# Changing a nanobody against an Intestinibacter DUF4180 protein

The target is a DUF4180 domain-containing protein from Intestinibacter, possibly just one domain of it.

Target sequence: MNYCNLTISIEDETGVMDAICQCFEHKTKNLMIDDKYLSDEFFDLKTGLAGICMQKFISYGIKAAVVLNRYDRVNDRFYELILELNKRDDFKFFNTLVEAQNHFNLTH

Starting nanobody, numbered sequentially along the chain: EVQLVESGGGLVQTGDSLRLSCAASGSLFNLVNEAWFRQAPGKQRELVARVFGNGILRYADFAKVRFTISRDTAKQTVYLQMSSLRPEDTAVYYCAVHTLTGMYWGQGTQVTVSS

Computed backbone of the complex, before any changes:
Amino acid sequence: MNYCNLTISIEDETGVMDAICQCFEHKTKNLMIDDKYLSDEFFDLKTGLAGICMQKFISYGIKAAVVLNRYDRVNDRFYELILELNKRDDFKFFNTLVEAQNHFNLTH
Amino acid sequence: EVQLVESGGGLVQTGDSLRLSCAASGSLFNLVNEAWFRQAPGKQRELVARVFGNGILRYADFAKVRFTISRDTAKQTVYLQMSSLRPEDTAVYYCAVHTLTGMYWGQGTQVTVSS
């Protein structure tokens, strides 16, 4: 399955738009995200960055798969969001790259 | 369909130590963290300690000195070593497992610390 690996840190709304542009440059709407490219602000729901990111990705048809490595950034409120999101196809979290790759293969 | 079983609670005296165990049955996939909570009579449930999937540990302020959380991955078991127990540690202790698809709770184990 064709997907783009994010190589730009998402630290603010500009970073969200840059990530979307990266997908279009690679002619895909499937975005693979290693969580090292997500800022600490993304995991703090009070900043609003995660909400902006998800809203923009939905608007531009981006399907995102996040590979989690820094589990300690997932507080209880963010954990509840993960449970909601993982019931859907458009923005999901995985423990491994292989699981994330399989997700893109199964949905296309 | 993960079931969690706590054990190791009981009645002890002030200054004693206890080791609580939480064993998971079934396969644990997609782990985010494992945690111990406690609930004293008339109080809200509170976090005691947490171990994340990457091995990082977090403790409530009251637990930092006297309690240690640890994980045995092969046994799918999480421990809470409690030392220098005080009457205010009396509570039902619950273990919880957070995965990417759901959260699971044990039934709780009673710890009673007499003066």
């Amino acid at each position: 399955m064709n997907y783009c690996n994010l190589t730009i840190s998402i630290e603010d709304e500009t970073g969200v738009m840059d990530a979307i542009c990266q997908c279009f440059e690679h002619k895909t709407k499937n975005l693979m995200i290693d969580d090292k490219y997500l800022s600490d602000e993304f995991f703090d729901l009070k900043t609003g960055l995660a909400g902006i990111c998800m809203q923009k990705f939905i608007s531009y048809g981006i399907k995102a798969a996040v590979v989690l490595n820094r589990y300690d950034r997932v507080n209880d409120r963010f954990y509840e969001l993960i449970l909601e999101l993982n019931k859907r196809d458009d923005f999901k979290f995985f423990n491994t790259l292989v699981e994330a790759q399989n997700h893109f293969n199964l949905t296309h | 369909e993960v079931q969690l079983v706590e054990s190791g609670g009981g009645l002890v005296q002030t200054g004693d130590s206890l080791r609580l165990s939480c064993a998971a049955s079934g396969s644990l996939f997609n782990l985010v963290n494992e945690a111990w909570f406690r609930q004293a009579p008339g109080k809200q449930r509170e976090l005691v300690a947490r171990v994340f999937g990457n091995g990082i540990l977090r403790y409530a302020d009251f637990a930092k000195v006297r309690f240690t959380i640890s994980r045995d991955t092969a046994k799918q078991t999480v421990y809470l070593q409690m030392s220098s127990l005080r009457p205010e540690d009396t509570a039902v202790y619950y273990c919880a497992v957070h995965t990417l698809t759901g959260m699971y709770w044990g039934q709780g184990t009673q710890v009673t610390v007499s003066s």

Every structure and outcome here comes from computational prediction, not from an assay.

## Tyrosine at 31, arginine at 54, phenylalanine at 100

The first candidate puts tyrosine in place of Leu31, arginine in place of Asn54 and phenylalanine in place of Leu100. Leu31 hydrogen-bonds through its backbone to the target's Asn95, Asn54 meets the target's Tyr71 and Asp72, and Leu100 sits against the target's Ile82, Phe93 and Phe94.

The predicted effect on binding is strongly unfavorable, so the starting design stays. No reliable pose emerges. All three side chains grow, so crowding is plausible, but none can be singled out.

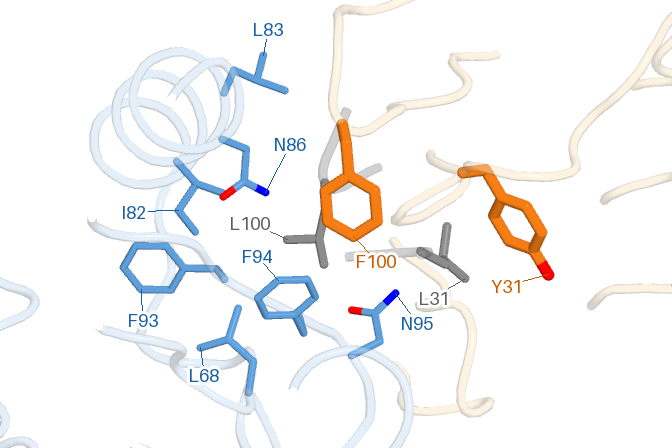
Tyrosine at 31 and phenylalanine at 100 near the target's Ile82, Phe93, Phe94 and Asn95, with old side chains gray, new ones orange and target residues blue. Only one of the repeated predictions is pictured each time, with dashes for its possible hydrogen bonds; the text counts only contacts that most of the models share.

## Tyrosine at 50

Tyrosine goes in place of Arg50, a CDR2 residue that forms a salt bridge with the target's Asp76.

Predicted affinity is severely compromised, and the change is dropped. The nanobody has no dependable placement. Tyrosine cannot supply a positive charge, which suggests that this salt bridge is an anchor.

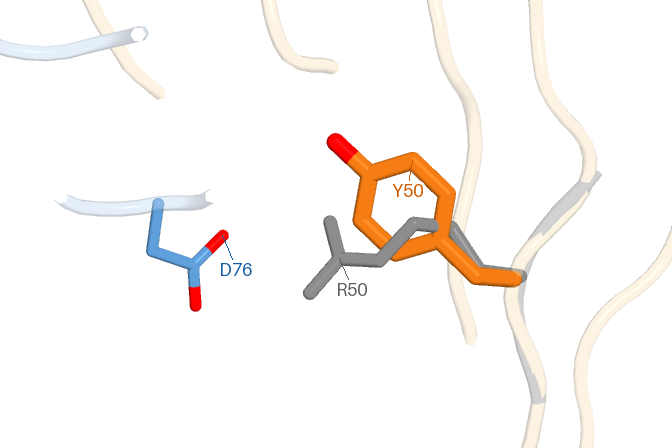
Tyrosine at 50, laid onto the earlier pose, with the target's Asp76.

## Glycine at 30, valine at 56, arginine at 103

This candidate has glycine in place of Asn30, valine in place of Ile56 and arginine in place of Met103. On the target, Asn30 grazes Asn95 and Glu99, Ile56 rests against Asp72, and Met103 brushes Tyr79.

The nanobody is predicted to bind tighter, making this the best design so far. Arg103 lies against the target's Tyr79 and forms a salt bridge with its Glu80, while Val56 keeps the old contact. In CDR1, Gly30 makes a backbone hydrogen bond to the target's Asn95, and Phe29 reaches the target's Glu99. The charge pair and a more flexible loop may both help.

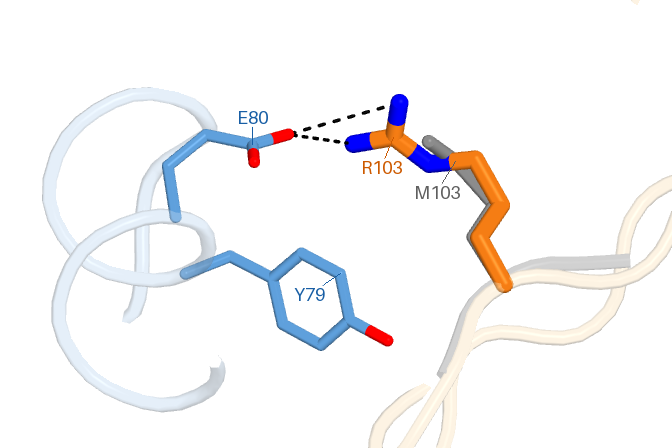
Arginine in place of Met103, with the target's Tyr79 and Glu80.

## Arginine at 30, aspartate at 54

Arginine goes in place of Gly30, giving up the residue bonded to the target's Asn95. Aspartate goes in place of Asn54, which touches the target's Tyr71 and hydrogen-bonds to its Asp72.

The computed verdict is a badly impaired binder, and neither change is kept. Arg30 gains a salt bridge with the target's Glu99 but loses the backbone bond. Asp54 brings a negative charge close to the target's Asp72, so repulsion probably contributes.

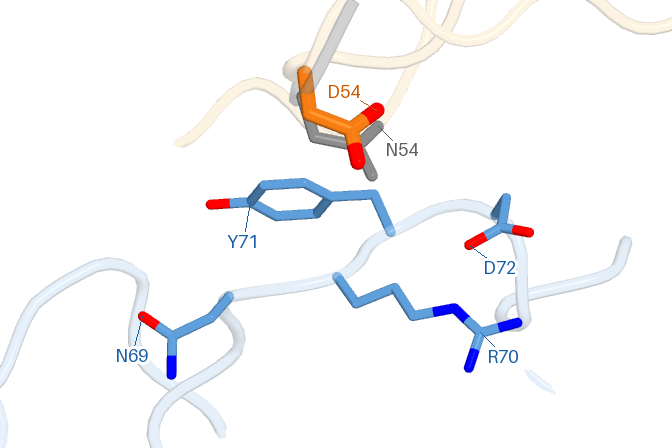
Aspartate in place of Asn54, with the target's Arg70, Tyr71 and Asp72.

## Leucine at 53

Here leucine stands in place of Gly53, which only skims the target's Tyr71 from CDR2.

The prediction for binding is favorable, and this becomes the best design so far. Leu53 settles against the tyrosine ring, probably covering nonpolar surface that glycine leaves exposed.

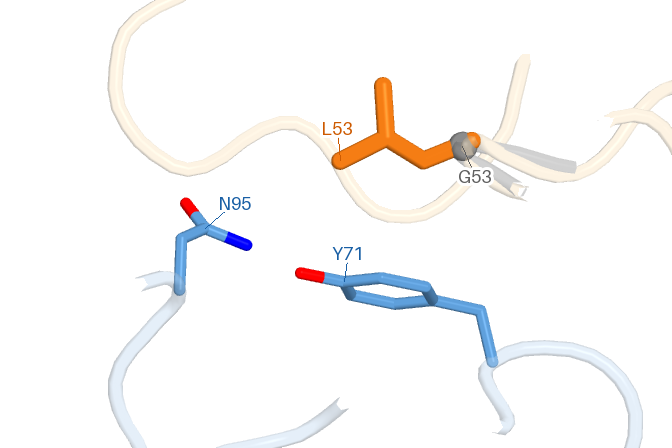
Leucine in place of Gly53, with the target's Tyr71 and Asn95.

## Tyrosine at 53

Next comes tyrosine in place of Leu53, the new neighbor of the target's Tyr71.

Modelled affinity falls sharply, so leucine stays. No trustworthy pose is found. The space may suit an aliphatic chain but not a broad, rigid ring.

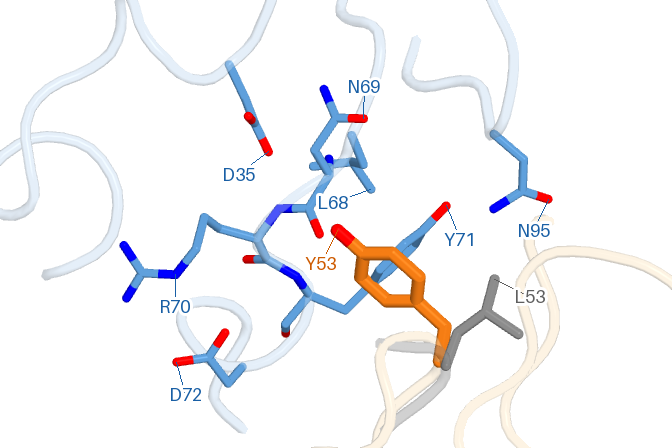
Tyrosine at 53, laid onto the earlier pose, near the target's Asn69, Tyr71 and Asn95.

## Isoleucine at 32 and 100

Isoleucine goes in place of both Val32 and Leu100. Val32 now touches the target's Tyr71, while Leu100 lies against the target's Phe93 and Phe94 and makes a backbone hydrogen bond to its Asn86.

With these changes, the nanobody is expected to bind more loosely, and both are discarded. Ile32 extends to the target's Val74 and Tyr79, but Ile100 loses the phenylalanines, and Gly30 loses its hydrogen bond. Isoleucine branches closer to the backbone than leucine and may fit the aromatic patch less well.

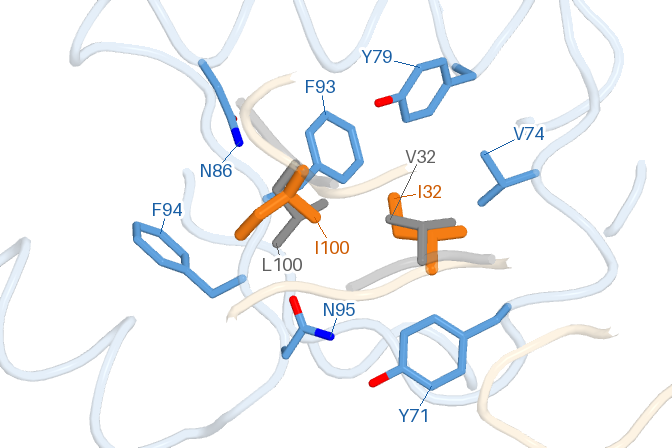
Isoleucine at 32 and 100, with the target's Tyr71, Val74, Tyr79, Phe93 and Phe94.

## Lysine at 56, alanine at 103

This candidate carries lysine in place of Val56, which touches the target's Asp72, and alanine in place of Arg103, which engages the target's Tyr79 and Glu80.

It is predicted to be a much poorer binder and is set aside. Its position on the target is uncertain. Alanine cannot form the salt bridge, a plausible cost, though the lysine may also be responsible.

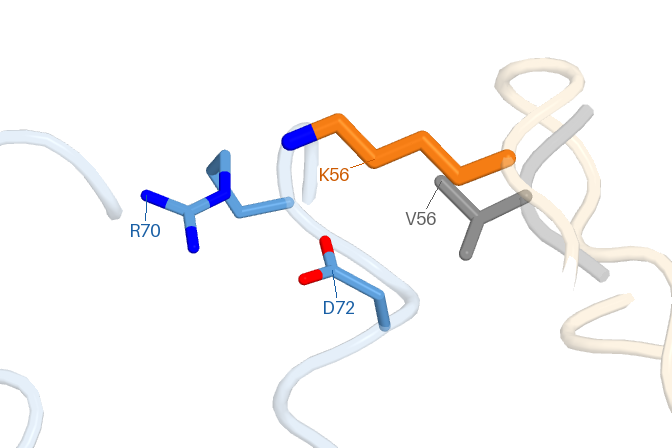
Lysine in place of Val56, with the target's Arg70 and Asp72.

## Lysine at 58 and 103

Lysine goes in place of both Arg58 and Arg103. Arg58 holds the target's Asp72 by a salt bridge and a hydrogen bond to its backbone, and Arg103 pairs with the target's Glu80.

The computed effect on binding is unfavorable, so the arginines stay. Lys103 keeps its salt bridge and touches the target's Tyr79 and Leu83, whereas Lys58 hardly reaches its aspartate. Lysine's shorter reach may matter, but the pair does not reveal which change is costly.

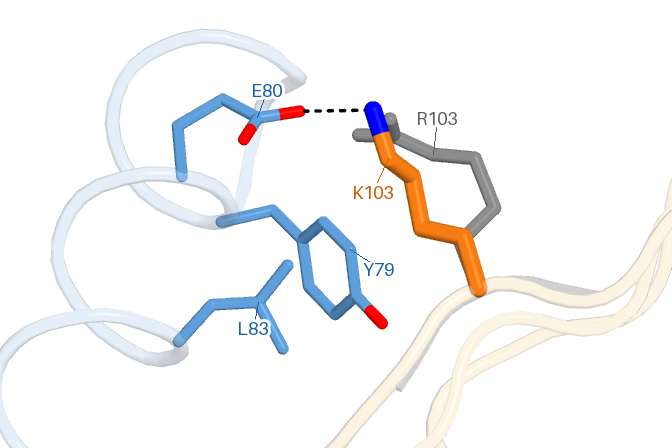
Lysine in place of Arg103, with the target's Tyr79, Glu80 and Leu83.

## Tyrosine at 29 and 103, leucine at 101

The changes are tyrosine in place of Phe29, leucine in place of Thr101 and tyrosine in place of Arg103. The old residues respectively touch the target's Glu99, graze its Leu83 and pair with its Glu80.

Expected affinity is greatly reduced, and nothing carries forward. The complex has no convincing pose. Lost charge at 103 and extra bulk in CDR3 are both possible causes.

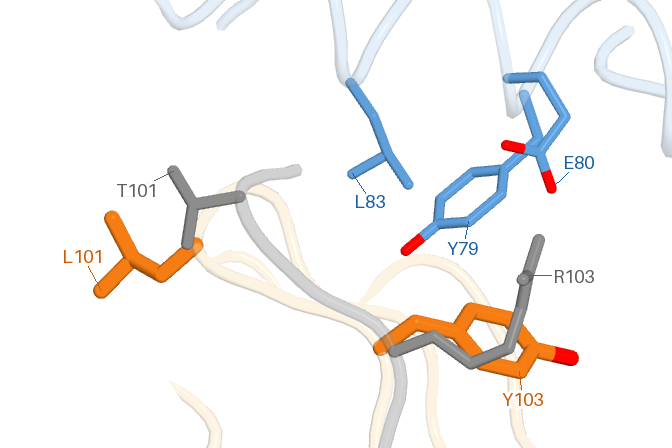
Leucine at 101 and tyrosine at 103, laid onto the earlier pose, with the target's Tyr79, Glu80 and Leu83.

## Phenylalanine at 100

Phenylalanine in place of Leu100 is now tested alone. The leucine contacts the target's Phe93 and Phe94, with its backbone bonded to the target's Asn86.

The nanobody likely binds more loosely, according to the prediction, so leucine remains. Phe100 spreads farther, adding the target's Leu68, Ile82 and Asn95, but the hydrogen bond disappears. The larger ring may push the CDR3 backbone out of position.

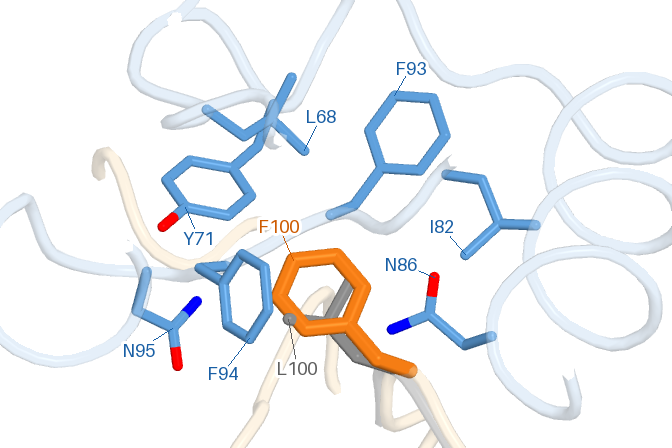
Phenylalanine in place of Leu100, with the target's Leu68, Ile82, Asn86, Phe93 and Phe94.

## Lysine at 53, arginine at 98

Lysine goes in place of Leu53, which lies against the target's Tyr71, and arginine in place of His98, which lies against the target's Tyr79.

The predicted verdict is an improved binder, now the best design so far. Lys53 keeps its tyrosine contact and reaches the target's Asn95. Arg98 keeps its own and adds a salt bridge with the target's Asp76, although Arg103 leaves the target's Tyr79. Both long chains can rest on a ring while presenting a charged tip, so either could account for the gain.

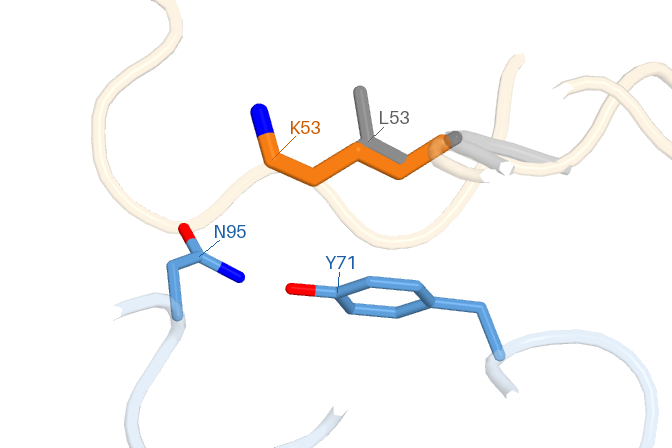
Lysine in place of Leu53, with the target's Tyr71 and Asn95.

## Tryptophan at 52

This candidate has tryptophan in place of Phe52, which sits against the target's Tyr71 and Asp72.

The predicted effect on binding is very unfavorable, and phenylalanine is retained. Trp52 keeps those contacts and hydrogen-bonds to the backbone of the target's Tyr71. However, Phe29 loses the target's Glu99, and Gly30 and Leu31 lose their bonds to its Asn95. The bigger ring seems to shift the nanobody at CDR1's expense.

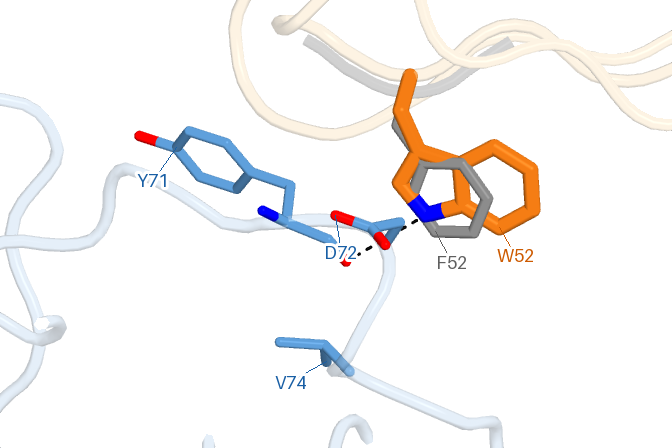
Tryptophan in place of Phe52, with the target's Tyr71, Asp72 and Val74.

## Leucine at 102

Leucine goes in place of Gly102, a CDR3 residue with a backbone hydrogen bond to the target's Tyr79.

Computed affinity drops steeply, so glycine stays. The bond survives, and the contacts do not explain the loss. A bulky side chain may strain this part of the loop.

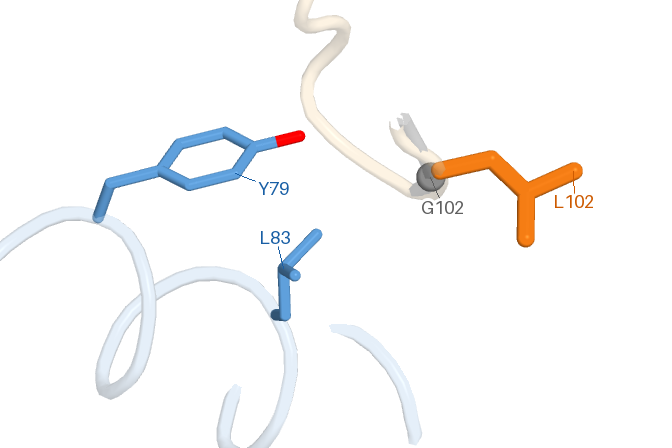
Leucine in place of Gly102, with the target's Tyr79 and Leu83.

## Tyrosine at 29, leucine at 52, histidine at 58

Here we have tyrosine in place of Phe29, leucine in place of Phe52 and histidine in place of Arg58. On the target, Phe29 touches Glu99, Phe52 touches Tyr71 and Asp72, and Arg58 bonds to Asp72.

Binding is predicted to loosen, and the candidate is dropped. Tyr29 and Leu52 keep their contacts, but His58 makes no lasting one. Asn54 and Val56 also let go of the target's Asp72, and Lys53 of its Asn95, suggesting a general weakening of CDR2's hold.

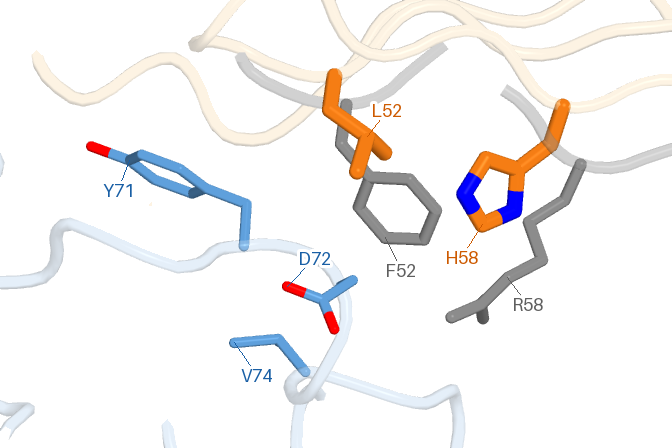
Leucine at 52 and histidine at 58, with the target's Tyr71, Asp72 and Val74.

## Threonine at 29, lysine at 58, alanine at 102

This candidate uses threonine in place of Phe29, lysine in place of Arg58 and alanine in place of Gly102. The old residues contact the target's Glu99, Asp72 and Tyr79, respectively.

The prediction is a roughly equivalent binder, so the best design so far stands. Thr29 makes only glancing contact, Lys58 makes nothing steady, Ala102 keeps the backbone bond, and Val32 picks up the target's Val74. Phe29 and Arg58 appear dispensable here, unless a gain elsewhere hides their loss.

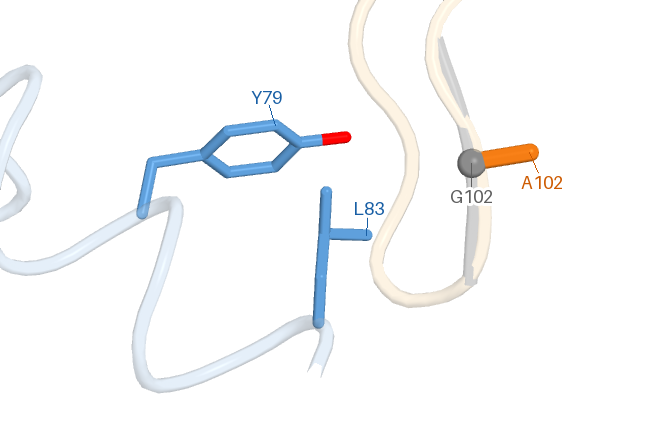
Alanine in place of Gly102, with the target's Tyr79 and Leu83.

## What this target wants

The best design overall is the candidate that introduces Lys53 and Arg98, and it also carries Gly30, Val56 and Arg103. It is predicted to bind far better than the start, with a confidently modelled interface.

Final sequence: EVQLVESGGGLVQTGDSLRLSCAASGSLFGLVNEAWFRQAPGKQRELVARVFKNGVLRYADFAKVRFTISRDTAKQTVYLQMSSLRPEDTAVYYCAVRTLTGRYWGQGTQVTVSS

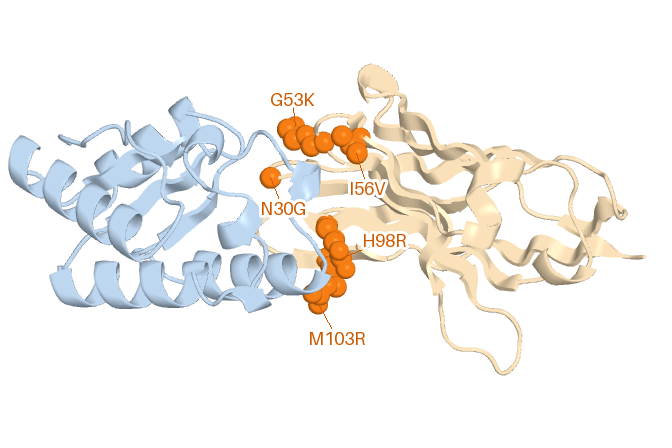
The final complex, with the target pale blue, the nanobody pale orange and side chains that differ from the start as orange spheres.

The predictions favor positive charge facing the target's acidic residues: Arg50 and Arg98 at Asp76, and Arg103 at Glu80. Arg50 has the clearest individual support. Arg58 pairs with the target's Asp72 but seems more negotiable.

Around the target's Tyr71, they favor phenylalanine at nanobody position 52, a non-aromatic chain such as leucine or lysine at 53, and neutral asparagine at 54. Leucine at 100 suits the target's Phe93 and Phe94 while preserving the backbone bond to its Asn86. Backbone bonds also tie Gly30 and Leu31 to the target's Asn95, and Thr99 and Gly102 to its Tyr79, with glycine or perhaps alanine preferred at 102.

The predictions argue against removing the charge at 50 and, less conclusively, against removing it at 103 or placing an acid at 54. They also disfavor oversized side chains: tryptophan at 52, tyrosine at 53, phenylalanine at 100 and leucine at 102. On this target, added contact seems a poor trade when it costs backbone hydrogen bonds.